Minibinder mutants against a PadR-family transcription regulator

The target was the transcription regulator PadR N-terminal domain-containing protein.

Target sequence: MHDLTGFQRDVLYAIAGHDEPHGLAIKDELENYYETEILAGRLYPNLDTLVDKGLVEKGTVDRRTNSYSLTRRGRRETEARREWEQQYVGELLVDS

Starting binder sequence: GPGLFETDDFSDEEIAEVAKSAGKLEPSDVDMNDPASRRIFARMKELQPEKYKELEARLKAAQQ

Backbone model:
């Protein structure tokens, strides 16, 4: 997680929020959050970098479509990051 | 199976979308020294060589 760009981290969260999304579903999710176009030429190299790092696994549906999911390591690191964030932001949001 | 070749298998849809976005890509969007970037753009070069030439030239000019 510490060696990821902010964009790569957002990609991980977009994958985690879906059930084995295709690349276009990830793109659509990020475009909704960013409120701007996400270029495929930016997205797909970063997706493949996450595969190279062992955080994401690529599932081949056929030559026309790939799906993506978190690996066991990707799930653990994403959960650990969320718990770390919750320590700070969670208290801020629920503090009264 | 060998891991290197499996990571080179972008879908046809993914490569088509990358090629469509090529005219909008800026140096901040890509890292051509990055292994993942080299793999996907090598695939784009095979399928759409004219678009690849335009992208390569534009990124090189912007990096100078």
């Amino acid at each position: 997680m510490h060696d990821l760009t902010g964009f790569q981290r957002d990609v991980l969260y977009a994958i985690a929020g879906h059930d084995e999304p295709h690349g276009l579903a990830i793109k659509d999710e990020l475009e909704n959050y960013y409120e701007t176009e996400i270029l495929a030429g930016r997205l797909y190299p970063n997706l493949d970098t996450l595969v190279d790092k062992g955080l994401v696994e690529k599932g081949t549906v056929d030559r026309r479509t790939n799906s993506y999911s978190l690996t066991r390591r990707g799930r653990r690191e994403t959960e650990a990051r969320r718990e770390w964030e919750q320590q700070y932001v969670g208290e801020l949001l629920v503090d009264s | 199976g060998p891991g290197l070749f499996e990571t080179d298998d972008f879908s046809d849809e993914e490569i088509a979308e990358v090629a469509k976005s090529a005219g909008k890509l800026e140096p901040s969007d890509v890292d051509m020294n990055d292994p993942a970037s080299r793999r996907i753009f090598a695939r784009m070069k095979e399928l759409q060589p004219e678009k690849y030439k335009e992208l390569e030239a534009r990124l090189k000019a912007a990096q100078q």

All structures and binding effects described here were computed predictions, and none was measured.

1. The affinity of the Ser11Gln, Asp34Glu and Phe41Glu mutant was estimated to be far lower than that of the starting design. The binder's Ser11 had hydrogen-bonded to the backbone of target Arg64 and rested against Arg64 and Thr65, while binder Asp34 and Phe41 had only grazed the target. The mutant could not be placed reliably, so the loss could not be traced to any one swap. The starting design remained the current lead.

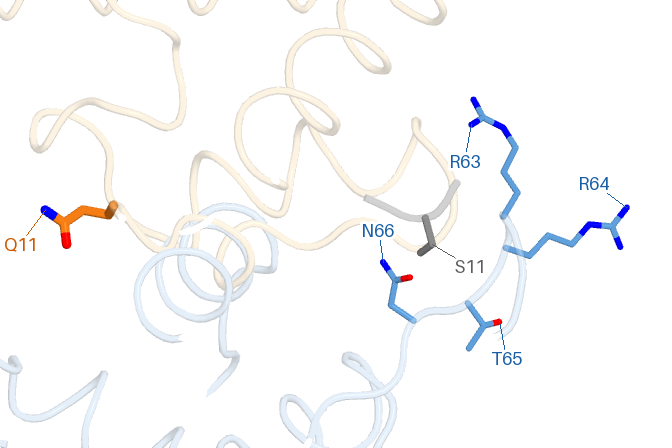
Ser11Gln laid onto the earlier pose, with the old side chain gray, the new one orange, and target Arg63, Arg64, Thr65 and Asn66 blue. Throughout, dashed lines are the polar contacts of just the one model drawn; the text counts only contacts that most of the models share.

2. Thr7Ala with Ala36Val made for a worse predicted binder. In the binder's first loop, Ala7 gained contact with target Val51 and a backbone hydrogen bond to target Lys58. In its second helix, Val36 kept alanine's contacts with target Asp48 and Thr49 but traded Pro45 for Asp52. A branched side chain may have fitted less well against this target helix, although the swaps were not tested separately.

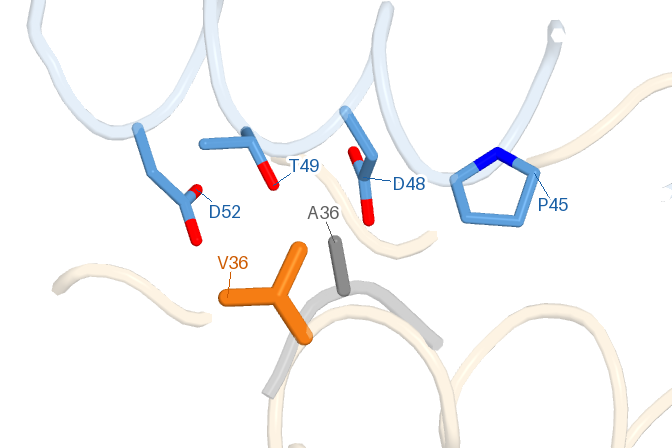
Ala36Val beside target Pro45, Asp48, Thr49 and Asp52.

3. Adding Glu14Tyr and Arg39Gln was expected to make binding much weaker. Glu14, in the binder's first helix, had hydrogen-bonded to target Asn66 and Tyr68; tyrosine bonded instead to target Asp48 and the Tyr44 backbone. In the second helix, Arg39 had formed salt bridges with target Asp48 and Asp52, whereas the neutral glutamine found no lasting partner. The binder shifted, and its Asp9 and Ser11 lost their hydrogen bonds to the target. The new bonds apparently could not replace the original polar network.

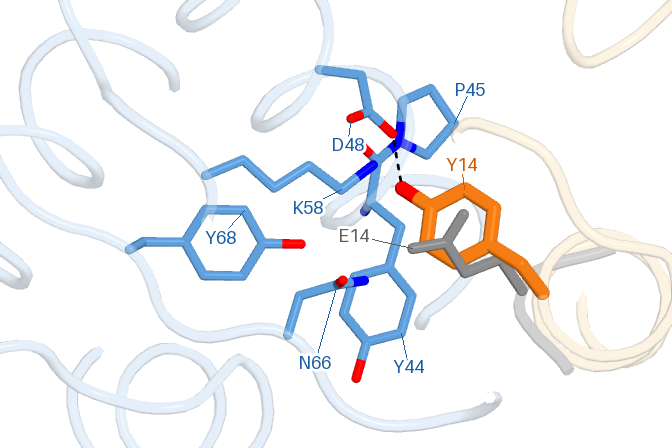
Glu14Tyr with target Tyr44, Asp48, Asn66 and Tyr68, the old binder laid onto the new pose.

4. Ser21Asp tended to worsen predicted binding. This first-helix position stayed against target Leu39, but its hydrogen bond moved from the backbone of target Gly41 to that of Ala40. The aspartate also brought a negative charge close to target Glu37. That repulsion plausibly outweighed a new contact between binder Phe10 and target Tyr44.

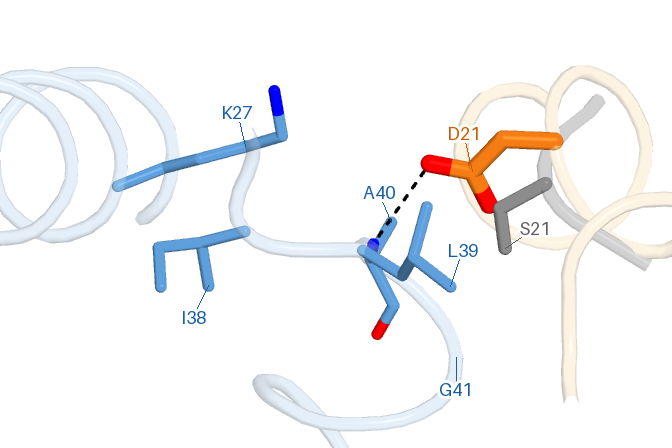
Ser21Asp near target Lys27, Ile38, Leu39, Ala40 and Gly41.

5. The Asp12Glu mutant's affinity was estimated to be close to that of the current lead. Asp12, at the start of the binder's first helix, had only brushed target Arg63 and Arg64. Glutamate kept the charge and showed a hydrogen bond between its backbone and that of Arg63. This brought no clear benefit, and the lead was unchanged.

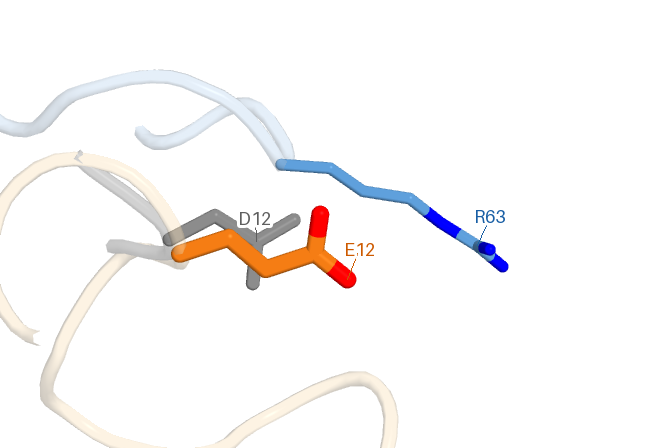
Asp12Glu next to target Arg63.

6. Against the target, Ala36Val with Ser37Arg made for a much worse modelled binder. Val36 touched target Pro45 and Asp48 but no longer Thr49, the neighbouring arginine leaned on Pro45, and binder Asp29 lost contact with target Arg42. Both mutants carrying Val36 had fared poorly, which suggested limited room on this face of the second helix, though neither isolated the valine.

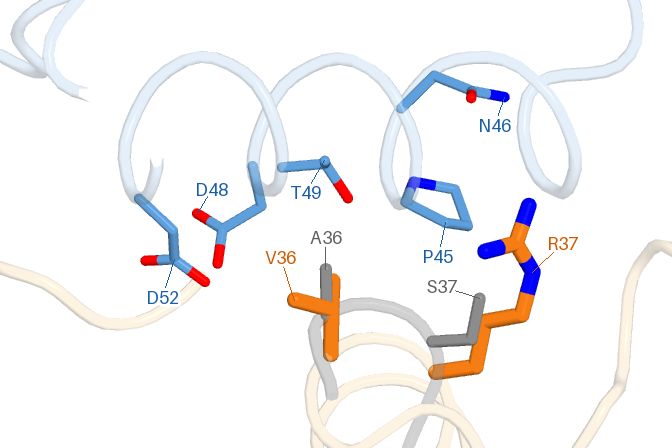
Ala36Val and Ser37Arg facing target Pro45, Asn46, Asp48, Thr49 and Asp52.

7. Introducing Glu17Val and Lys24Tyr was predicted to make binding far weaker. In the binder's first helix, position 17 moved from target Leu24 to Ala40 and Tyr44. Binder Tyr24 still lay against target Leu39 but could not reproduce lysine's salt bridge with target Glu37, and binder Ser11 came away from target Thr65. The missing charge pair was a likely contributor, but the valine may have shared the blame.

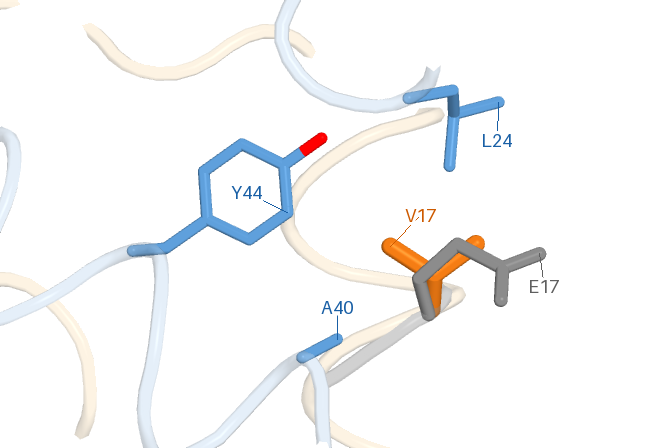
Glu17Val among target Leu24, Ala40 and Tyr44.

8. Asp12Glu paired with Ile40Met improved predicted binding, and this mutant became the current lead. In the binder's second helix, Ile40 had touched target Tyr44 and Pro45; methionine lay over Gly41 and Pro45. Binder Phe10 gained contact with target Tyr44 as binder Val18 lost it, binder Glu13 replaced Ser11 against target Arg64, and binder Ser21 eased away from target Leu39. Glu12 held no persistent contact and had been neutral alone, so methionine was the likelier cause, perhaps because its flexible, unbranched chain suited the shallow surface at target Gly41.

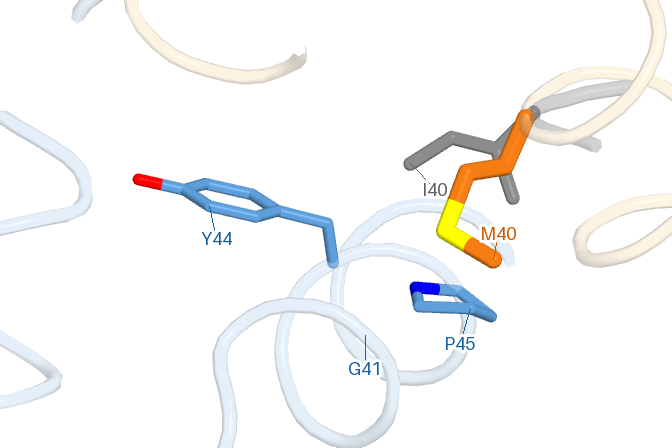
Ile40Met against target Gly41, Tyr44 and Pro45.

9. The Ser21Phe mutant's estimated affinity was lower than that of the current lead. Serine had made only glancing contact with target Leu39 and Ala40, and phenylalanine merely skimmed target Glu37 and Leu39, so the contacts did not explain the drop. Together with the aspartate result, it hinted that binder position 21 preferred a small, uncharged residue.

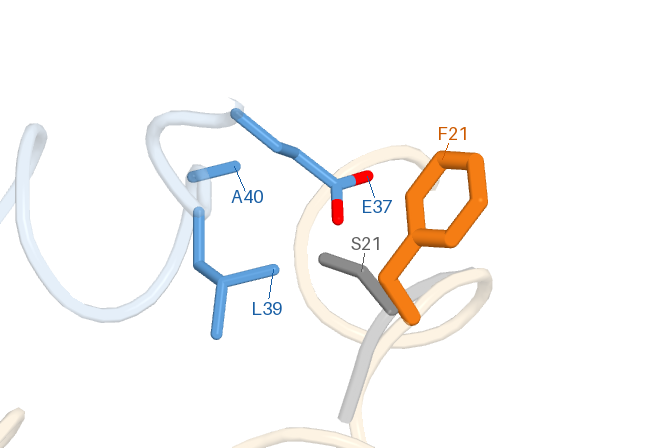
Ser21Phe near target Glu37, Leu39 and Ala40.

10. Glu14His with Asp29Asn made for a far worse binder in the predictions. Histidine stayed against target Tyr44 and Asn66 but lacked glutamate's hydrogen bonds to Asn66 and Tyr68. Asn29, in the loop between the binder's helices, settled against target Arg42. As in mutant 3, filling the space at position 14 seemed a poor substitute for a carboxylate, although a second swap again clouded the comparison.

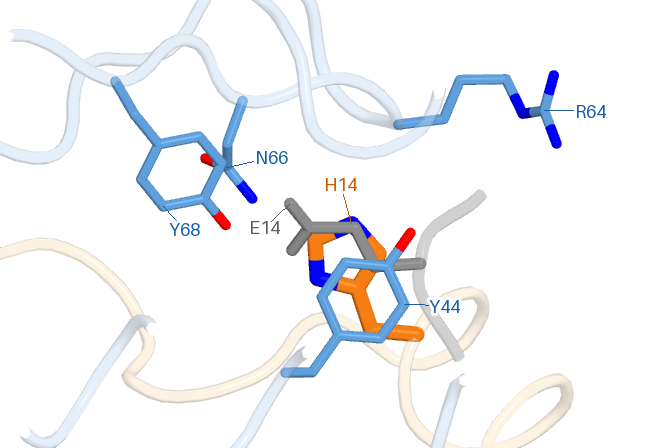
Glu14His with target Tyr44, Arg64, Asn66 and Tyr68.

11. Adding Thr7Pro, Asp8Gly and Asp9Met was expected to make binding tighter, and all three passed into the current lead. In this binder loop, Pro7 had no regular target partner, and Gly8 only grazed target Asp48 and Lys58. The Met9 backbone made a hydrogen bond to target Asn66, as Asp9 had in the starting design, and binder Phe5 came to rest on target Thr60 and Arg63. The swaps may have jointly reshaped the loop to follow the target's strands.

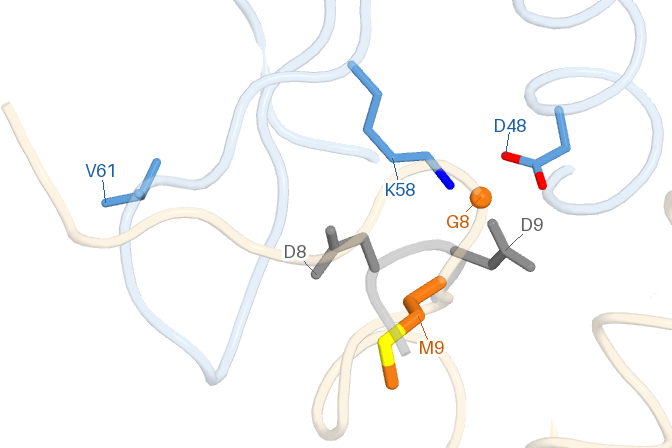
Asp9Met and Asp8Gly near target Asp48, Lys58 and Val61.

12. Lys24Tyr combined with Arg39Phe sharply worsened predicted binding. Binder Lys24 had paired with target Glu37, and binder Arg39 with target Asp48 and Asp52. No dependable arrangement of the complex emerged, leaving the new contacts unknown. Uncharged aromatic rings cannot form salt bridges, so the binder had probably lost its hold on both acidic patches.

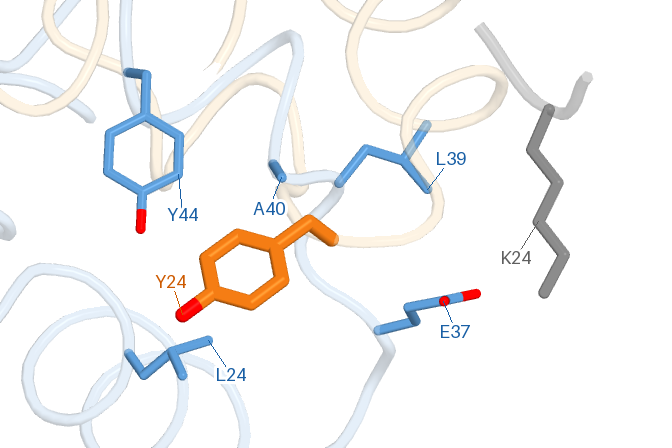
Lys24Tyr laid onto the earlier pose, with target Leu24, Glu37, Leu39, Ala40 and Tyr44.

13. The Phe5Tyr mutant's affinity was computed to be about level with that of the current lead. The ring in the binder's first loop stayed on target Thr60 and Arg63, and tyrosine added a hydrogen bond to target Asn66. That bond may only have repaid the cost of taking the hydroxyl out of water. Phe5 was retained.

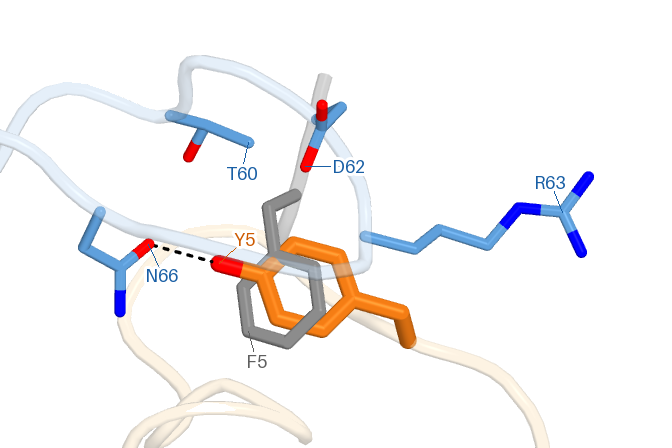
Phe5Tyr with target Thr60, Asp62, Arg63 and Asn66, the old binder laid onto the new pose.

14. Ser11Gly made for a better predicted binder and joined the current lead. Just ahead of the first helix, it gave up serine's hydrogen bond to the backbone of target Arg64 and most of its contact with target Thr65. Its neighbours gained instead: binder Phe5 reached target Asp62, the Gly8 backbone bonded to target Thr60, and the Glu12 backbone bonded to that of target Arg63. Glycine's small size and conformational freedom probably let the main chains fit together more closely.

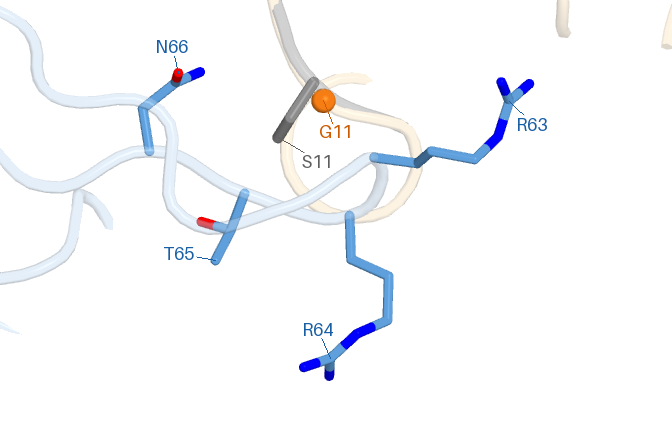
Ser11Gly beside target Arg63, Arg64, Thr65 and Asn66.

15. Putting Leu25Gln and Met40Trp into the binder was predicted to weaken binding greatly. Gln25, in the connecting loop, kept leucine's contacts with target Leu39 and Gly41 and bonded to the Gly41 backbone. Tryptophan spread beyond target Gly41 and Pro45 onto Ala40 and Tyr44, and binder Asp34 and Ala36 engaged target Thr49. However, binder Phe5 left target Asp62 and Arg63, and binder Gly8 lost its bond to target Thr60. The local gains seemed to come at the first loop's expense.

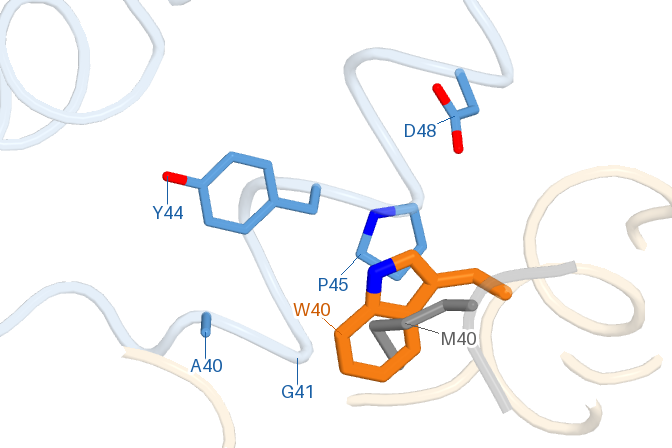
Met40Trp against target Ala40, Gly41, Tyr44, Pro45 and Asp48.

16. Together, Glu12Gln, Glu14Val and Ser37Asp severely worsened modelled binding. In the current lead, Glu12 had formed a salt bridge with target Arg63 and backbone bonds with Arg63 and Arg64, while Glu14 had hydrogen-bonded to target Asn66 and Tyr68. Binder Ser37 had scarcely reached target Pro45. The mutant's position on the target was too uncertain to interpret. Valine's inability to make side-chain hydrogen bonds fitted the earlier losses at position 14, but any of the swaps could have contributed.

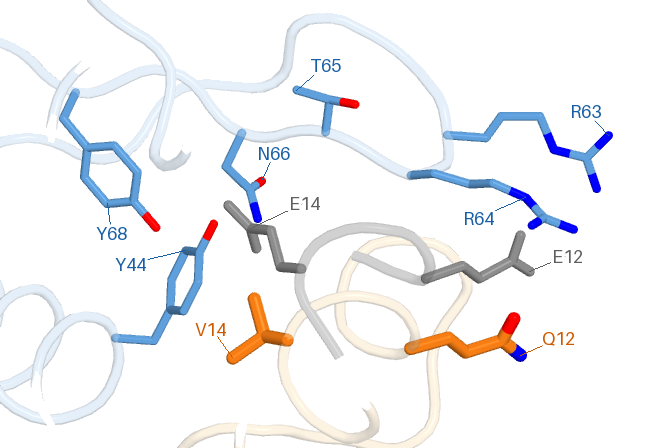
Glu14Val and Glu12Gln with target Tyr44, Arg63, Arg64, Asn66 and Tyr68.

17. The Pro7Glu mutant's estimated affinity was similar to that of the current lead. Proline and glutamate alike made only faint contact with target Thr60, which probably explained why this binder loop position tolerated such different side chains. Proline's rigidity therefore seemed dispensable, though Pro7 stayed in the lead.

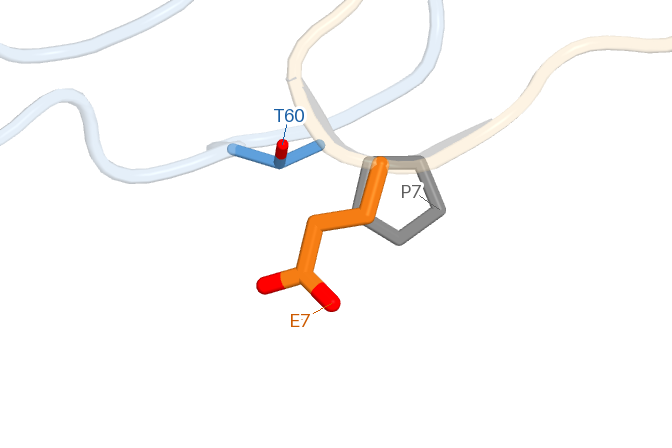
Pro7Glu near target Thr60.

18. Against the target, Met40His made for a much worse predicted binder. Histidine kept contact with target Pro45 but left Gly41 for Tyr44 and hydrogen-bonded to Asp48. Binder Asp34 and Ala36 again engaged target Thr49. Meanwhile, binder Met9 and Glu12 lost their backbone bonds to target Asn66 and Arg63, respectively, and binder Phe10 parted from target Tyr44. As with tryptophan, a rigid ring at position 40 appeared to unsettle the region around the first loop.

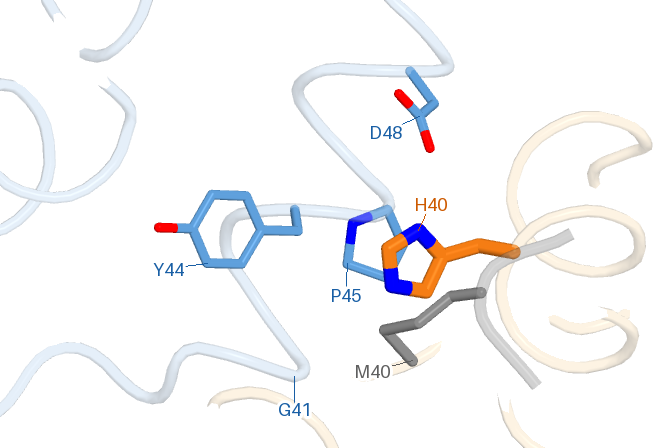
Met40His among target Gly41, Tyr44, Pro45 and Asp48.

19. Adding Val18Phe, Leu25Ile and Met40Ala was expected to make binding far weaker. Val18, in the binder's first helix, had covered target Ala40, Gly41 and Tyr44; phenylalanine lay on Gly41 and Pro45, where methionine had been. The short alanine hardly reached target Pro45, and isoleucine lost target Leu39. Binder Ala36 traded target Pro45 for Thr49, while binder Phe5 and Gly8 lost their links to target Asp62 and Thr60. Redistributing the nonpolar bulk apparently spoiled the fit, with no single swap shown to be responsible.

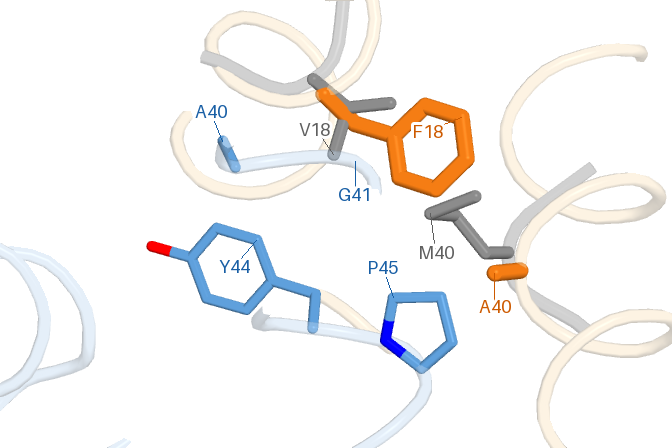
Val18Phe and Met40Ala facing target Ala40, Gly41, Tyr44 and Pro45.

The best design overall was mutant 14, carrying Thr7Pro, Asp8Gly, Asp9Met, Ser11Gly, Asp12Glu and Ile40Met. It was predicted to bind far better than the starting design, and its interface was modelled with confidence.

Final binder sequence: GPGLFEPGMFGEEEIAEVAKSAGKLEPSDVDMNDPASRRMFARMKELQPEKYKELEARLKAAQQ

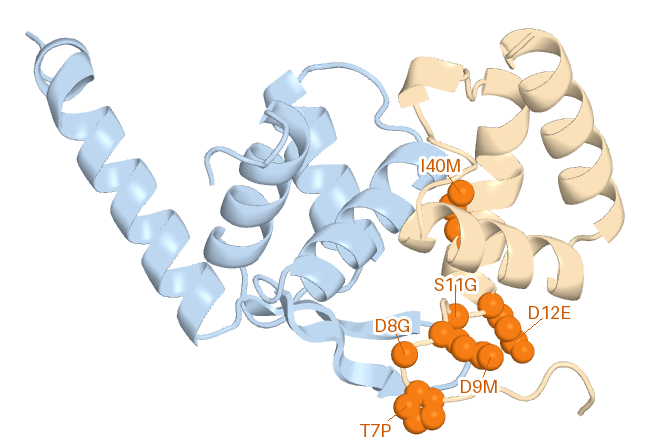
The whole final complex, with the target pale blue, the binder pale orange and the side chains that differ from the start as orange spheres.

The predictions favored a binder whose main chain lay close to the target's strands and loop from Lys58 to Asn66. Glycine suited binder position 11, with backbone hydrogen bonds coming from positions 8, 9, 12 and 13. Either phenylalanine or tyrosine served at position 5, and position 7 was tolerant. Binder Glu12 and Glu13 paired with target Arg63 and Arg64, although binder Arg43 left a like charge near Arg63 that no mutant addressed.

Over the target helix bearing Gly41, Tyr44 and Pro45, the favored surface was nonpolar: binder Phe10, Val18, Leu25, a small Ala36 and a flexible Met40. Around it, binder Glu14 accepted hydrogen bonds from target Asn66 and Tyr68, binder Lys24 paired with target Glu37, and binder Arg39 with target Asp48 and Asp52. Every mutant that replaced one of these three charged residues was predicted to be far worse, though each carried other swaps too. The predictions also argued against rings at position 40, acidic or bulky residues at position 21, and extra local contacts gained at the cost of the backbone bonds made by positions 8 to 13.